The target is a mitochondrial import inner membrane translocase subunit from Protostomia.

Target sequence: SDPQLQRFMEIEAHKQRFQQVVHVMTEDCWDTCMSGTPGSKLDRKSENCIVNCVERFIDTSNFILNRLEK

Starting minibinder sequence: NELEEILSKQLEKILSKFEEFEKKNGSVSKKAIKLFAKLLTIIAMVKKNDIDENSPMGEAAKSAAEEIIEQLKEILKELA

Structure prediction before any mutation:
Amino acid sequence: SDPQLQRFMEIEAHKQRFQQVVHVMTEDCWDTCMSGTPGSKLDRKSENCIVNCVERFIDTSNFILNRLEK
Amino acid sequence: NELEEILSKQLEKILSKFEEFEKKNGSVSKKAIKLFAKLLTIIAMVKKNDIDENSPMGEAAKSAAEEIIEQLKEILKELA
């Protein structure tokens, strides 16, 4: 098979998976951080909330996966 | 993380332009705010997972961020 096509399909597959994860995290963290009264801007408090939420999501996912593999 | 630094600089640049617009006009759209949250999510993922700039996942992250930045630039044009 064509090596250029294989590389293209590999990159597209990674892009699709990455975008799906970004979408899920953004929706969940947005609901957590912005759900009450939607602000007119992304202030520093909301920015920190989003970043912390994403980090917790990643930490929880890795923790669960590591526990299941052990 | 070099990729995190690249993406963070892009975020700061576009965010600065929206802050200038907000000072003049009093608000920005909810769509723009959600796009900023999405870009922050990408940067946090790149940092936490130490994603390499030249990896397939790094290329995916750059592509996703570029799409978001282009959408933000379009919003700025509509508001101008």

Every structure and outcome here is a computed prediction, not an assay measurement.

Problem: The first design swaps Leu15 to Lys in the binder's first helix. Is that a gain, a loss or neutral for predicted binding?

Solution: A gain. Leu15 only grazes the target's Glu47, whereas lysine forms a salt bridge with it. A positive charge probably makes better use of this acidic neighbor than a hydrocarbon can. The swap joins the baseline, the best design so far, on which each new swap is made.

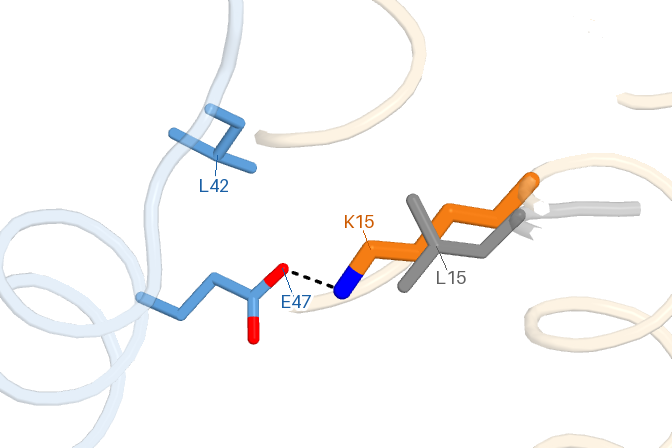
Leu15 to Lys, with the old side chain in gray, the new one in orange, and target residues Leu42 and Glu47 in blue. Here and below, any dashes link polar atoms that lie close in one sampled model; the text counts only contacts that most of the models share.

Problem: Does Ala64 to Val, in the binder's third helix, bring stronger predicted binding than the baseline?

Solution: No, it roughly matches the baseline. Alanine rests against the target's Phe18, and valine reaches the target's Lys15 and Gln19 as well. However, the binder's Ala60 loses its own contact with Phe18, which may cancel any benefit. Ala64 stays.

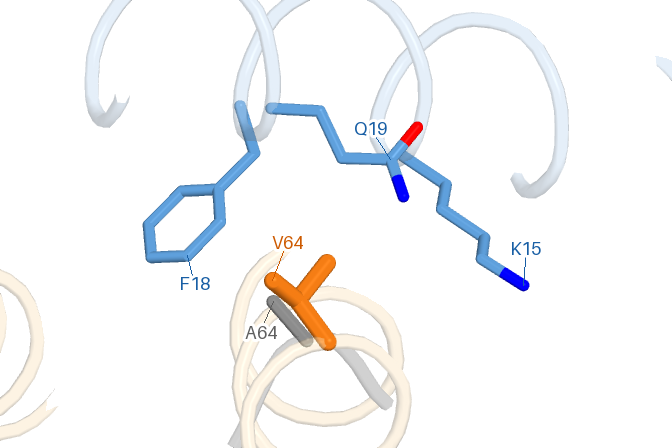
Ala64 to Val, beside target residues Lys15, Phe18 and Gln19.

Problem: Suppose you're deciding whether to order the design with Ala37 to Lys, in the second helix. Is it predicted to bind better or worse than the baseline?

Solution: Far worse. Alanine sits against the target's Trp30. Lysine keeps that contact and reaches the target's Ile50, but the binder's Leu40 loses both Ile50 and Val51. New contacts elsewhere don't compensate. The likely trouble is a long, charged side chain wedged into a snug, greasy spot. The swap is dropped.

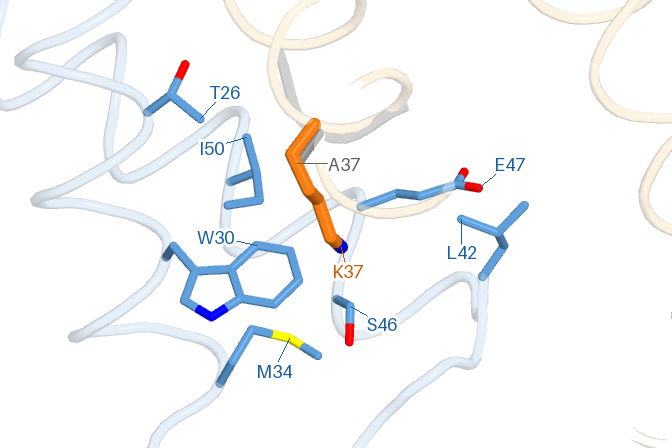
Ala37 to Lys, among target residues including Thr26, Trp30, Leu42 and Ile50.

Problem: Does Ala37 to Ile, at the same position, reduce the binder's predicted affinity?

Solution: Yes, it does. Isoleucine touches the target's Thr26 and Ile50 in addition to Trp30, yet the binder's Leu40, Met45 and Ala60 each lose a contact. Since an uncharged replacement also hurts, size seems to matter here, with lysine's charge perhaps adding to the penalty. The baseline keeps Ala37.

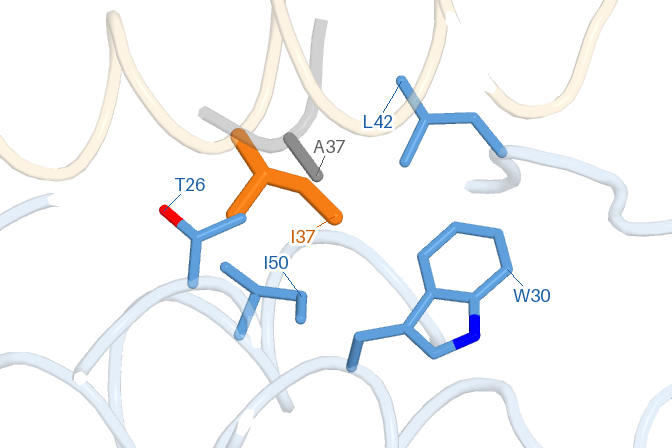
Ala37 to Ile, with target residues Thr26, Trp30, Leu42 and Ile50.

Problem: Label Ile33 to Glu, in the second helix, as a gain, a loss or neutral for modelled binding.

Solution: A gain. Isoleucine lies against the target's Trp30 and its loop from Gly39 to Leu42. Glutamate still touches Trp30 and Lys41, and adds a salt bridge to Lys41 and a hydrogen bond to the Leu42 backbone. The binder's Glu22 also pairs with Lys41. These polar links appear to outweigh some lost packing at the binder's Leu40, and Glu33 is carried forward.

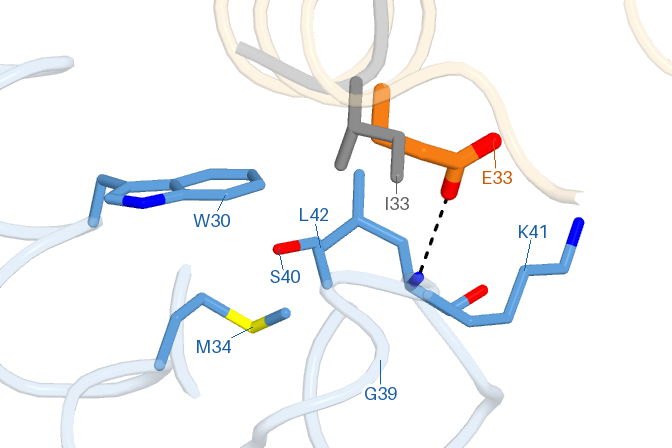
Ile33 to Glu, with target residues including Trp30, Ser40, Lys41 and Leu42.

Problem: Does Glu19 to Tyr, in the first helix, strengthen predicted binding over the new baseline?

Solution: No, it stays about level. Glutamate only brushes the target's Lys41, and tyrosine finds no lasting partner. An aromatic ring presumably has little to offer without a surface to lie on, so Glu19 remains.

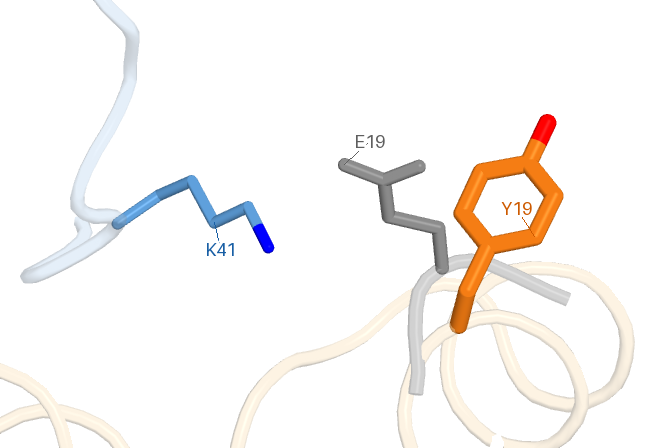
Glu19 to Tyr, shown with the target's Lys41.

Problem: You're weighing an order for Leu11 to Phe, also in the first helix. Should you expect better or worse binding than the baseline?

Solution: Neither, the prediction is about the same. Leucine has no consistent contact with the target, while phenylalanine reaches the target's Glu47. Other contacts shift both ways, including the loss of the salt bridge from binder Glu33 to target Lys41, so this may be an even trade. Leu11 is kept.

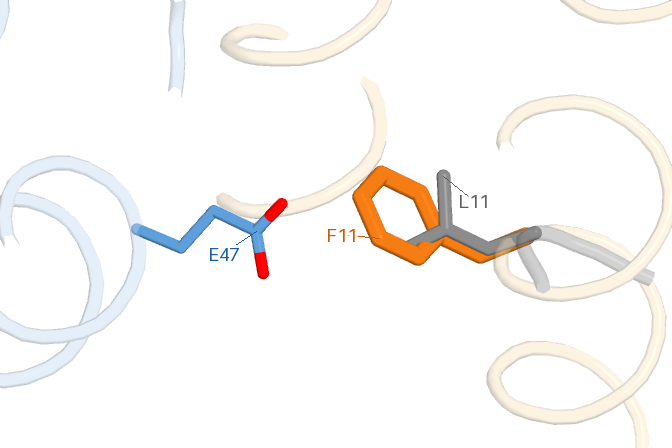
Leu11 to Phe, shown with the target's Glu47.

Problem: Does Ala44 to Leu, in the second helix, reduce computed affinity for the target?

Solution: No, it leaves it about as is. Alanine touches the target's Val54, and leucine covers both Val51 and Val54. This position seems to have room that position 37 lacks, but filling it earns no clear advantage. The baseline keeps Ala44.

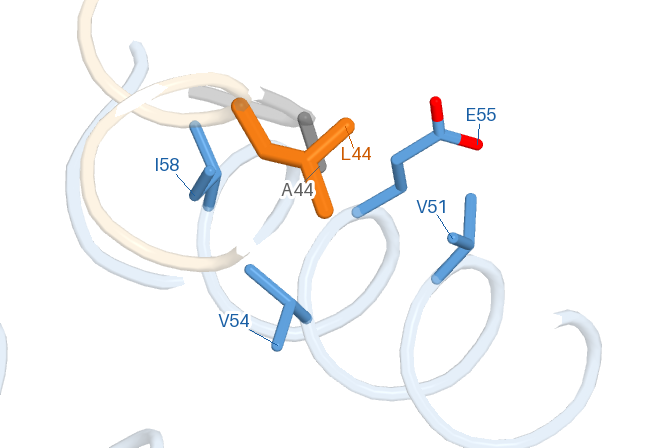
Ala44 to Leu, with target residues Val51, Val54, Glu55 and Ile58.

Problem: Is Lys48 to Phe, farther along the second helix, a gain, a loss or neutral for predicted binding?

Solution: Neutral. Lysine leans on the target's Ile58 and forms a salt bridge with its Asp59. Phenylalanine gives up the bridge and lies against the target's Val51, Glu55 and Ile58. Broader packing plausibly makes up for the missing charge pair and no more. Lys48 stays.

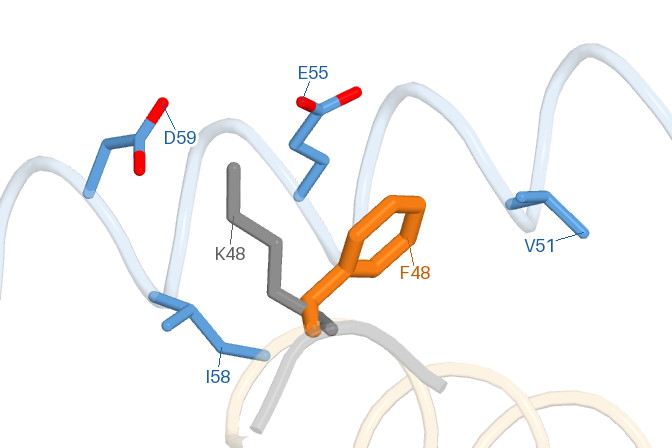
Lys48 to Phe, with target residues Val51, Glu55, Ile58 and Asp59.

Problem: Does Ala60 to Tyr, in the third helix, bring stronger modelled binding than the baseline?

Solution: Yes, stronger binding is predicted. In the baseline, alanine touches only the target's Phe18. Tyrosine spans His14, Lys15 and Phe18 along one face of a target helix, with no contacts lost elsewhere. The broad ring probably covers available surface without crowding its neighbors. Tyr60 joins the baseline.

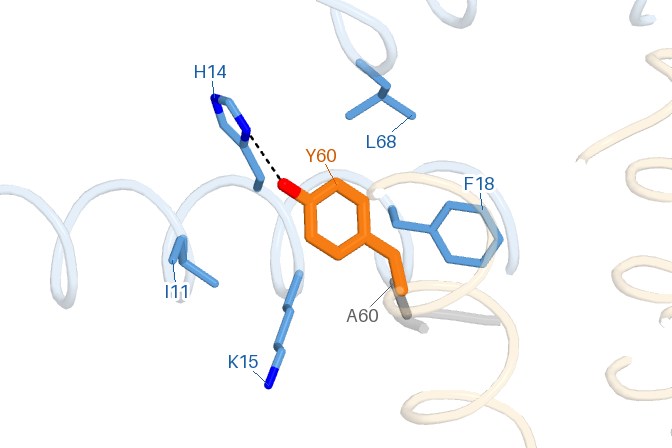
Ala60 to Tyr, with target residues including His14, Lys15 and Phe18.

Problem: If you ordered the design with Phe36 to Leu, in the second helix, would you expect it to bind better or worse than this baseline?

Solution: Neither, predicted binding is much the same. Both side chains merely skim the target's Leu42, so the ring seems to contribute little. The binder's Leu40 picks up the target's Ile50 and Val51 without evident benefit. Phe36 remains.

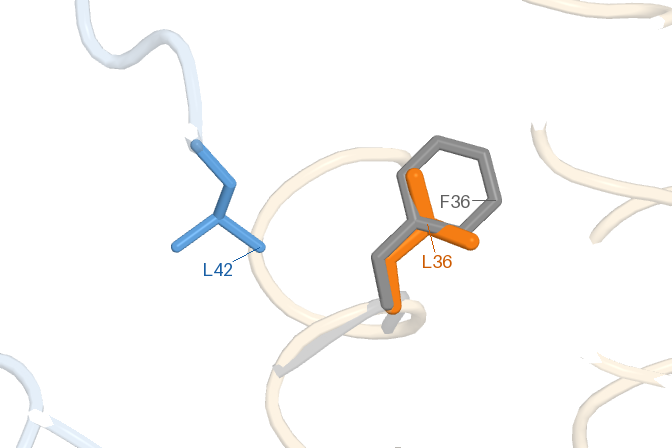
Phe36 to Leu, shown with the target's Leu42.

Problem: Does Lys47 to Arg, in the binder's second helix, reduce predicted affinity?

Solution: No, it is essentially unchanged. Neither side chain holds a contact with the target, and both are positively charged, so the target likely sees little difference. The swap is not kept.

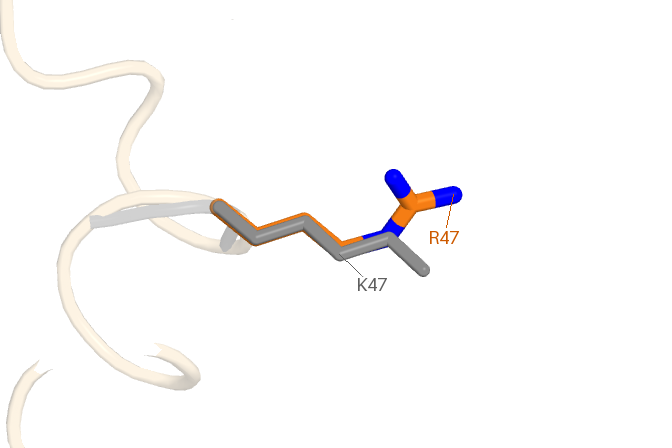
Lys47 to Arg, with no target residue near enough to draw.

Problem: Label Glu33 to Phe, back in the second helix, as a gain, a loss or neutral for computed binding.

Solution: A loss. Phenylalanine still meets the target's Trp30, Ser40 and Lys41, but it cannot make glutamate's salt bridge to Lys41 or its hydrogen bond to the Leu42 backbone. The binder's Val28 and Lys30 also lose their hold on that loop. Packing alone seems a poor substitute for the polar links, and Glu33 stays.

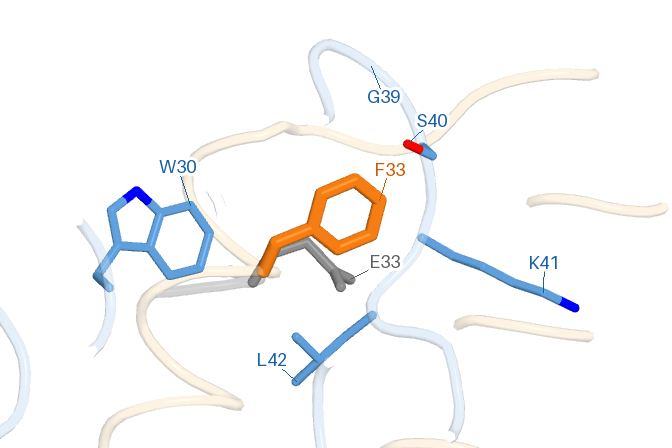
Glu33 to Phe, with the target's Trp30 and residues Gly39 through Leu42.

Problem: Does Asn49 to Leu, in the second helix, give stronger predicted binding than the baseline?

Solution: No, the two are about equal. Asparagine sits at the fringe of the target's Ile58 and Leu65, and leucine settles against Ile58. The hydrophobic pairing makes chemical sense, but it may be too peripheral to matter. Asn49 is retained.

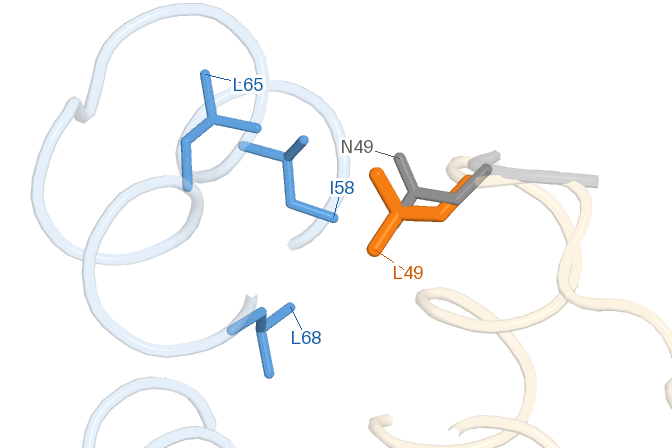
Asn49 to Leu, with target residues Ile58, Leu65 and Leu68.

Problem: Say you're considering an order for Met57 to Lys, in the third helix. Is it predicted to bind better or worse than the baseline?

Solution: Neither, it's about the same. Methionine nestles against the target's Phe18 and Leu68, while lysine scarcely reaches Phe18. Losing hydrophobic packing would usually cost something, and the contacts don't explain why it is tolerated here. Met57 stays.

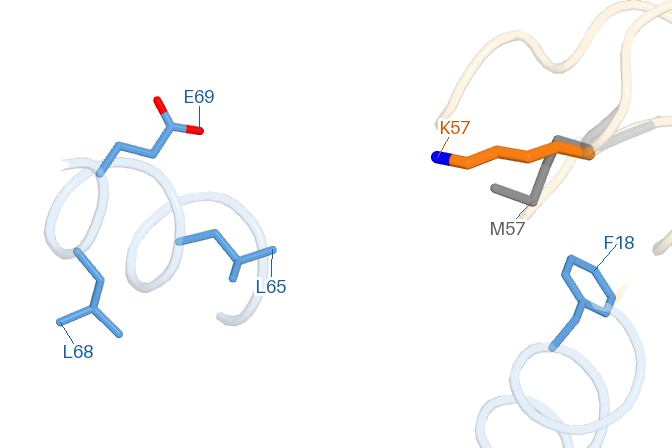
Met57 to Lys, with target residues Phe18, Leu65, Leu68 and Glu69.

Problem: Does Ile68 to Val, in the binder's third helix, lower modelled affinity?

Solution: No, it holds about steady. Neither residue keeps in contact with the target, and valine is just one carbon smaller. The binder's Lys38 loses touch with the target's Thr26, apparently at little cost. The baseline keeps Ile68.

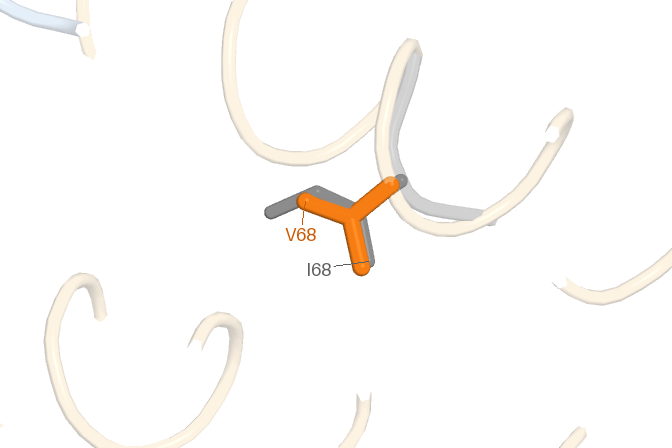
Ile68 to Val, with no target residue close enough to show.

Problem: Is Thr41 to Gly, in the middle of the binder's second helix, a gain, a loss or neutral for predicted binding?

Solution: A loss. Threonine fits against the target's Val22, Met25 and Val54 and hydrogen bonds to its Thr26. Glycine has no side chain and keeps only glancing contacts, while the binder's Met45 loses Val22. The missing packing and hydrogen bond could both contribute, as could glycine's tendency to loosen helices. Thr41 remains.

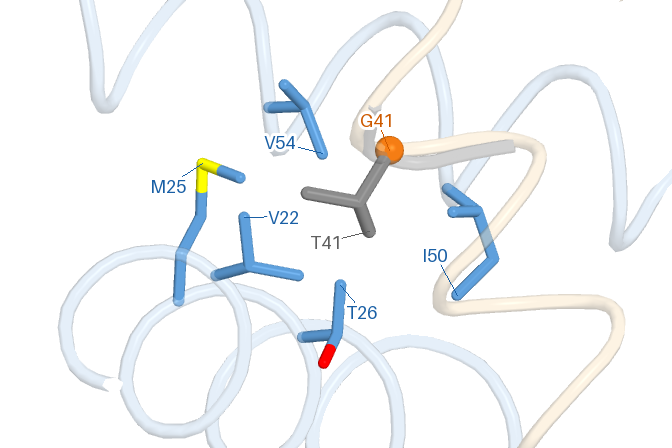
Thr41 to Gly, with target residues Val22, Met25, Thr26, Ile50 and Val54.

Problem: Does Glu33 to Ile, which restores the starting residue in the second helix, bring stronger predicted binding than the baseline?

Solution: No, predicted binding weakens. Like phenylalanine, isoleucine touches the target's Trp30, Ser40 and Lys41 but forfeits the salt bridge and backbone hydrogen bond. The binder's Leu40 regains the target's Ile50 and Val51, which isn't enough. This again suggests that the loop rewards glutamate's polar contacts, and Glu33 is kept.

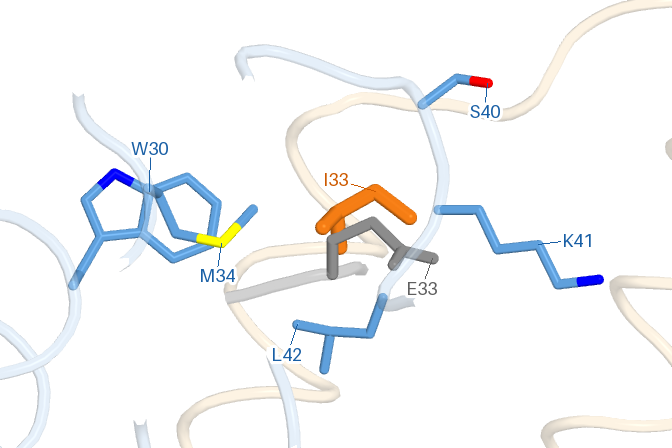
Glu33 to Ile, with target residues Trp30, Met34, Ser40, Lys41 and Leu42.

Problem: You're deciding whether to order Ala64 to Ser, in the third helix. Is its expected binding better or worse than the baseline's?

Solution: Neither, it's about the same. Serine preserves alanine's contact with the target's Phe18 and adds a hydrogen bond to its Gln19. The binder's Ser63 and Glu67 also gain polar links to the target's Lys15. Such bonds may do little more than replace bonds to water. Ala64 stays.

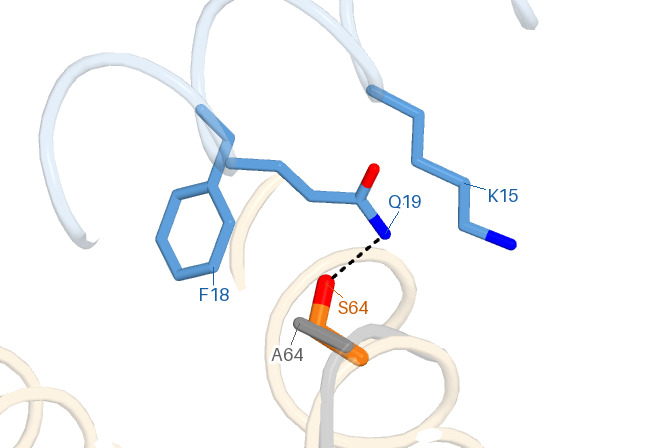
Ala64 to Ser, beside target residues Lys15, Phe18 and Gln19.

The best design overall combines Leu15 to Lys, Ile33 to Glu and Ala60 to Tyr. It is predicted to bind far better than the starting design, and its interface is modelled with confidence.

Final sequence: NELEEILSKQLEKIKSKFEEFEKKNGSVSKKAEKLFAKLLTIIAMVKKNDIDENSPMGEYAKSAAEEIIEQLKEILKELA

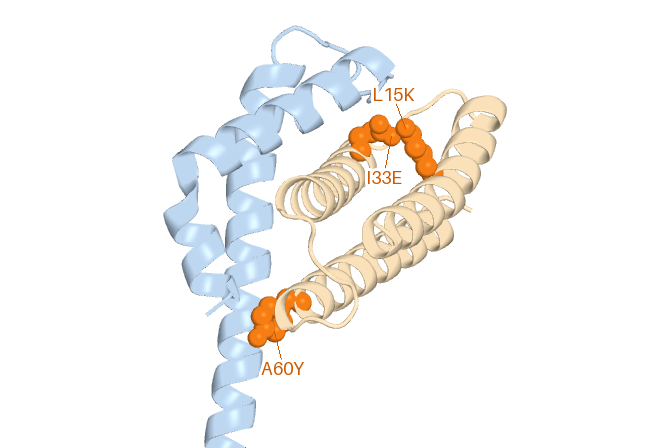
The whole final complex, with the target in pale blue, the binder in pale orange, and side chains that differ from the start as orange spheres.

So what does this target want from a binder? Around its loop and the nearby helix, the predictions favor complementary charges. That means lysine at binder position 15 for the target's Glu47, and glutamate at position 33 for the target's Lys41 and Leu42 backbone. At the other end of the interface, they favor a broad aromatic side chain, tyrosine at position 60, across the target's His14, Lys15 and Phe18.

In between, the binder's second helix appears to depend on a close fit. The predictions favor a small alanine at position 37 against the target's Trp30, and threonine at position 41, which combines hydrophobic packing with a hydrogen bond to the target's Thr26. The binder's Met45 also covers a hydrophobic patch, though no swap tests it.

The swaps to avoid, by these predictions, put bulk at position 37, especially charged bulk, a hydrophobic residue at 33, or glycine at 41. Extra contacts at positions 11, 44, 49 and 64 leave predicted binding about the same, so touching more of the target is not enough on its own. The favored side chains match the charge and the space that each part of the target offers.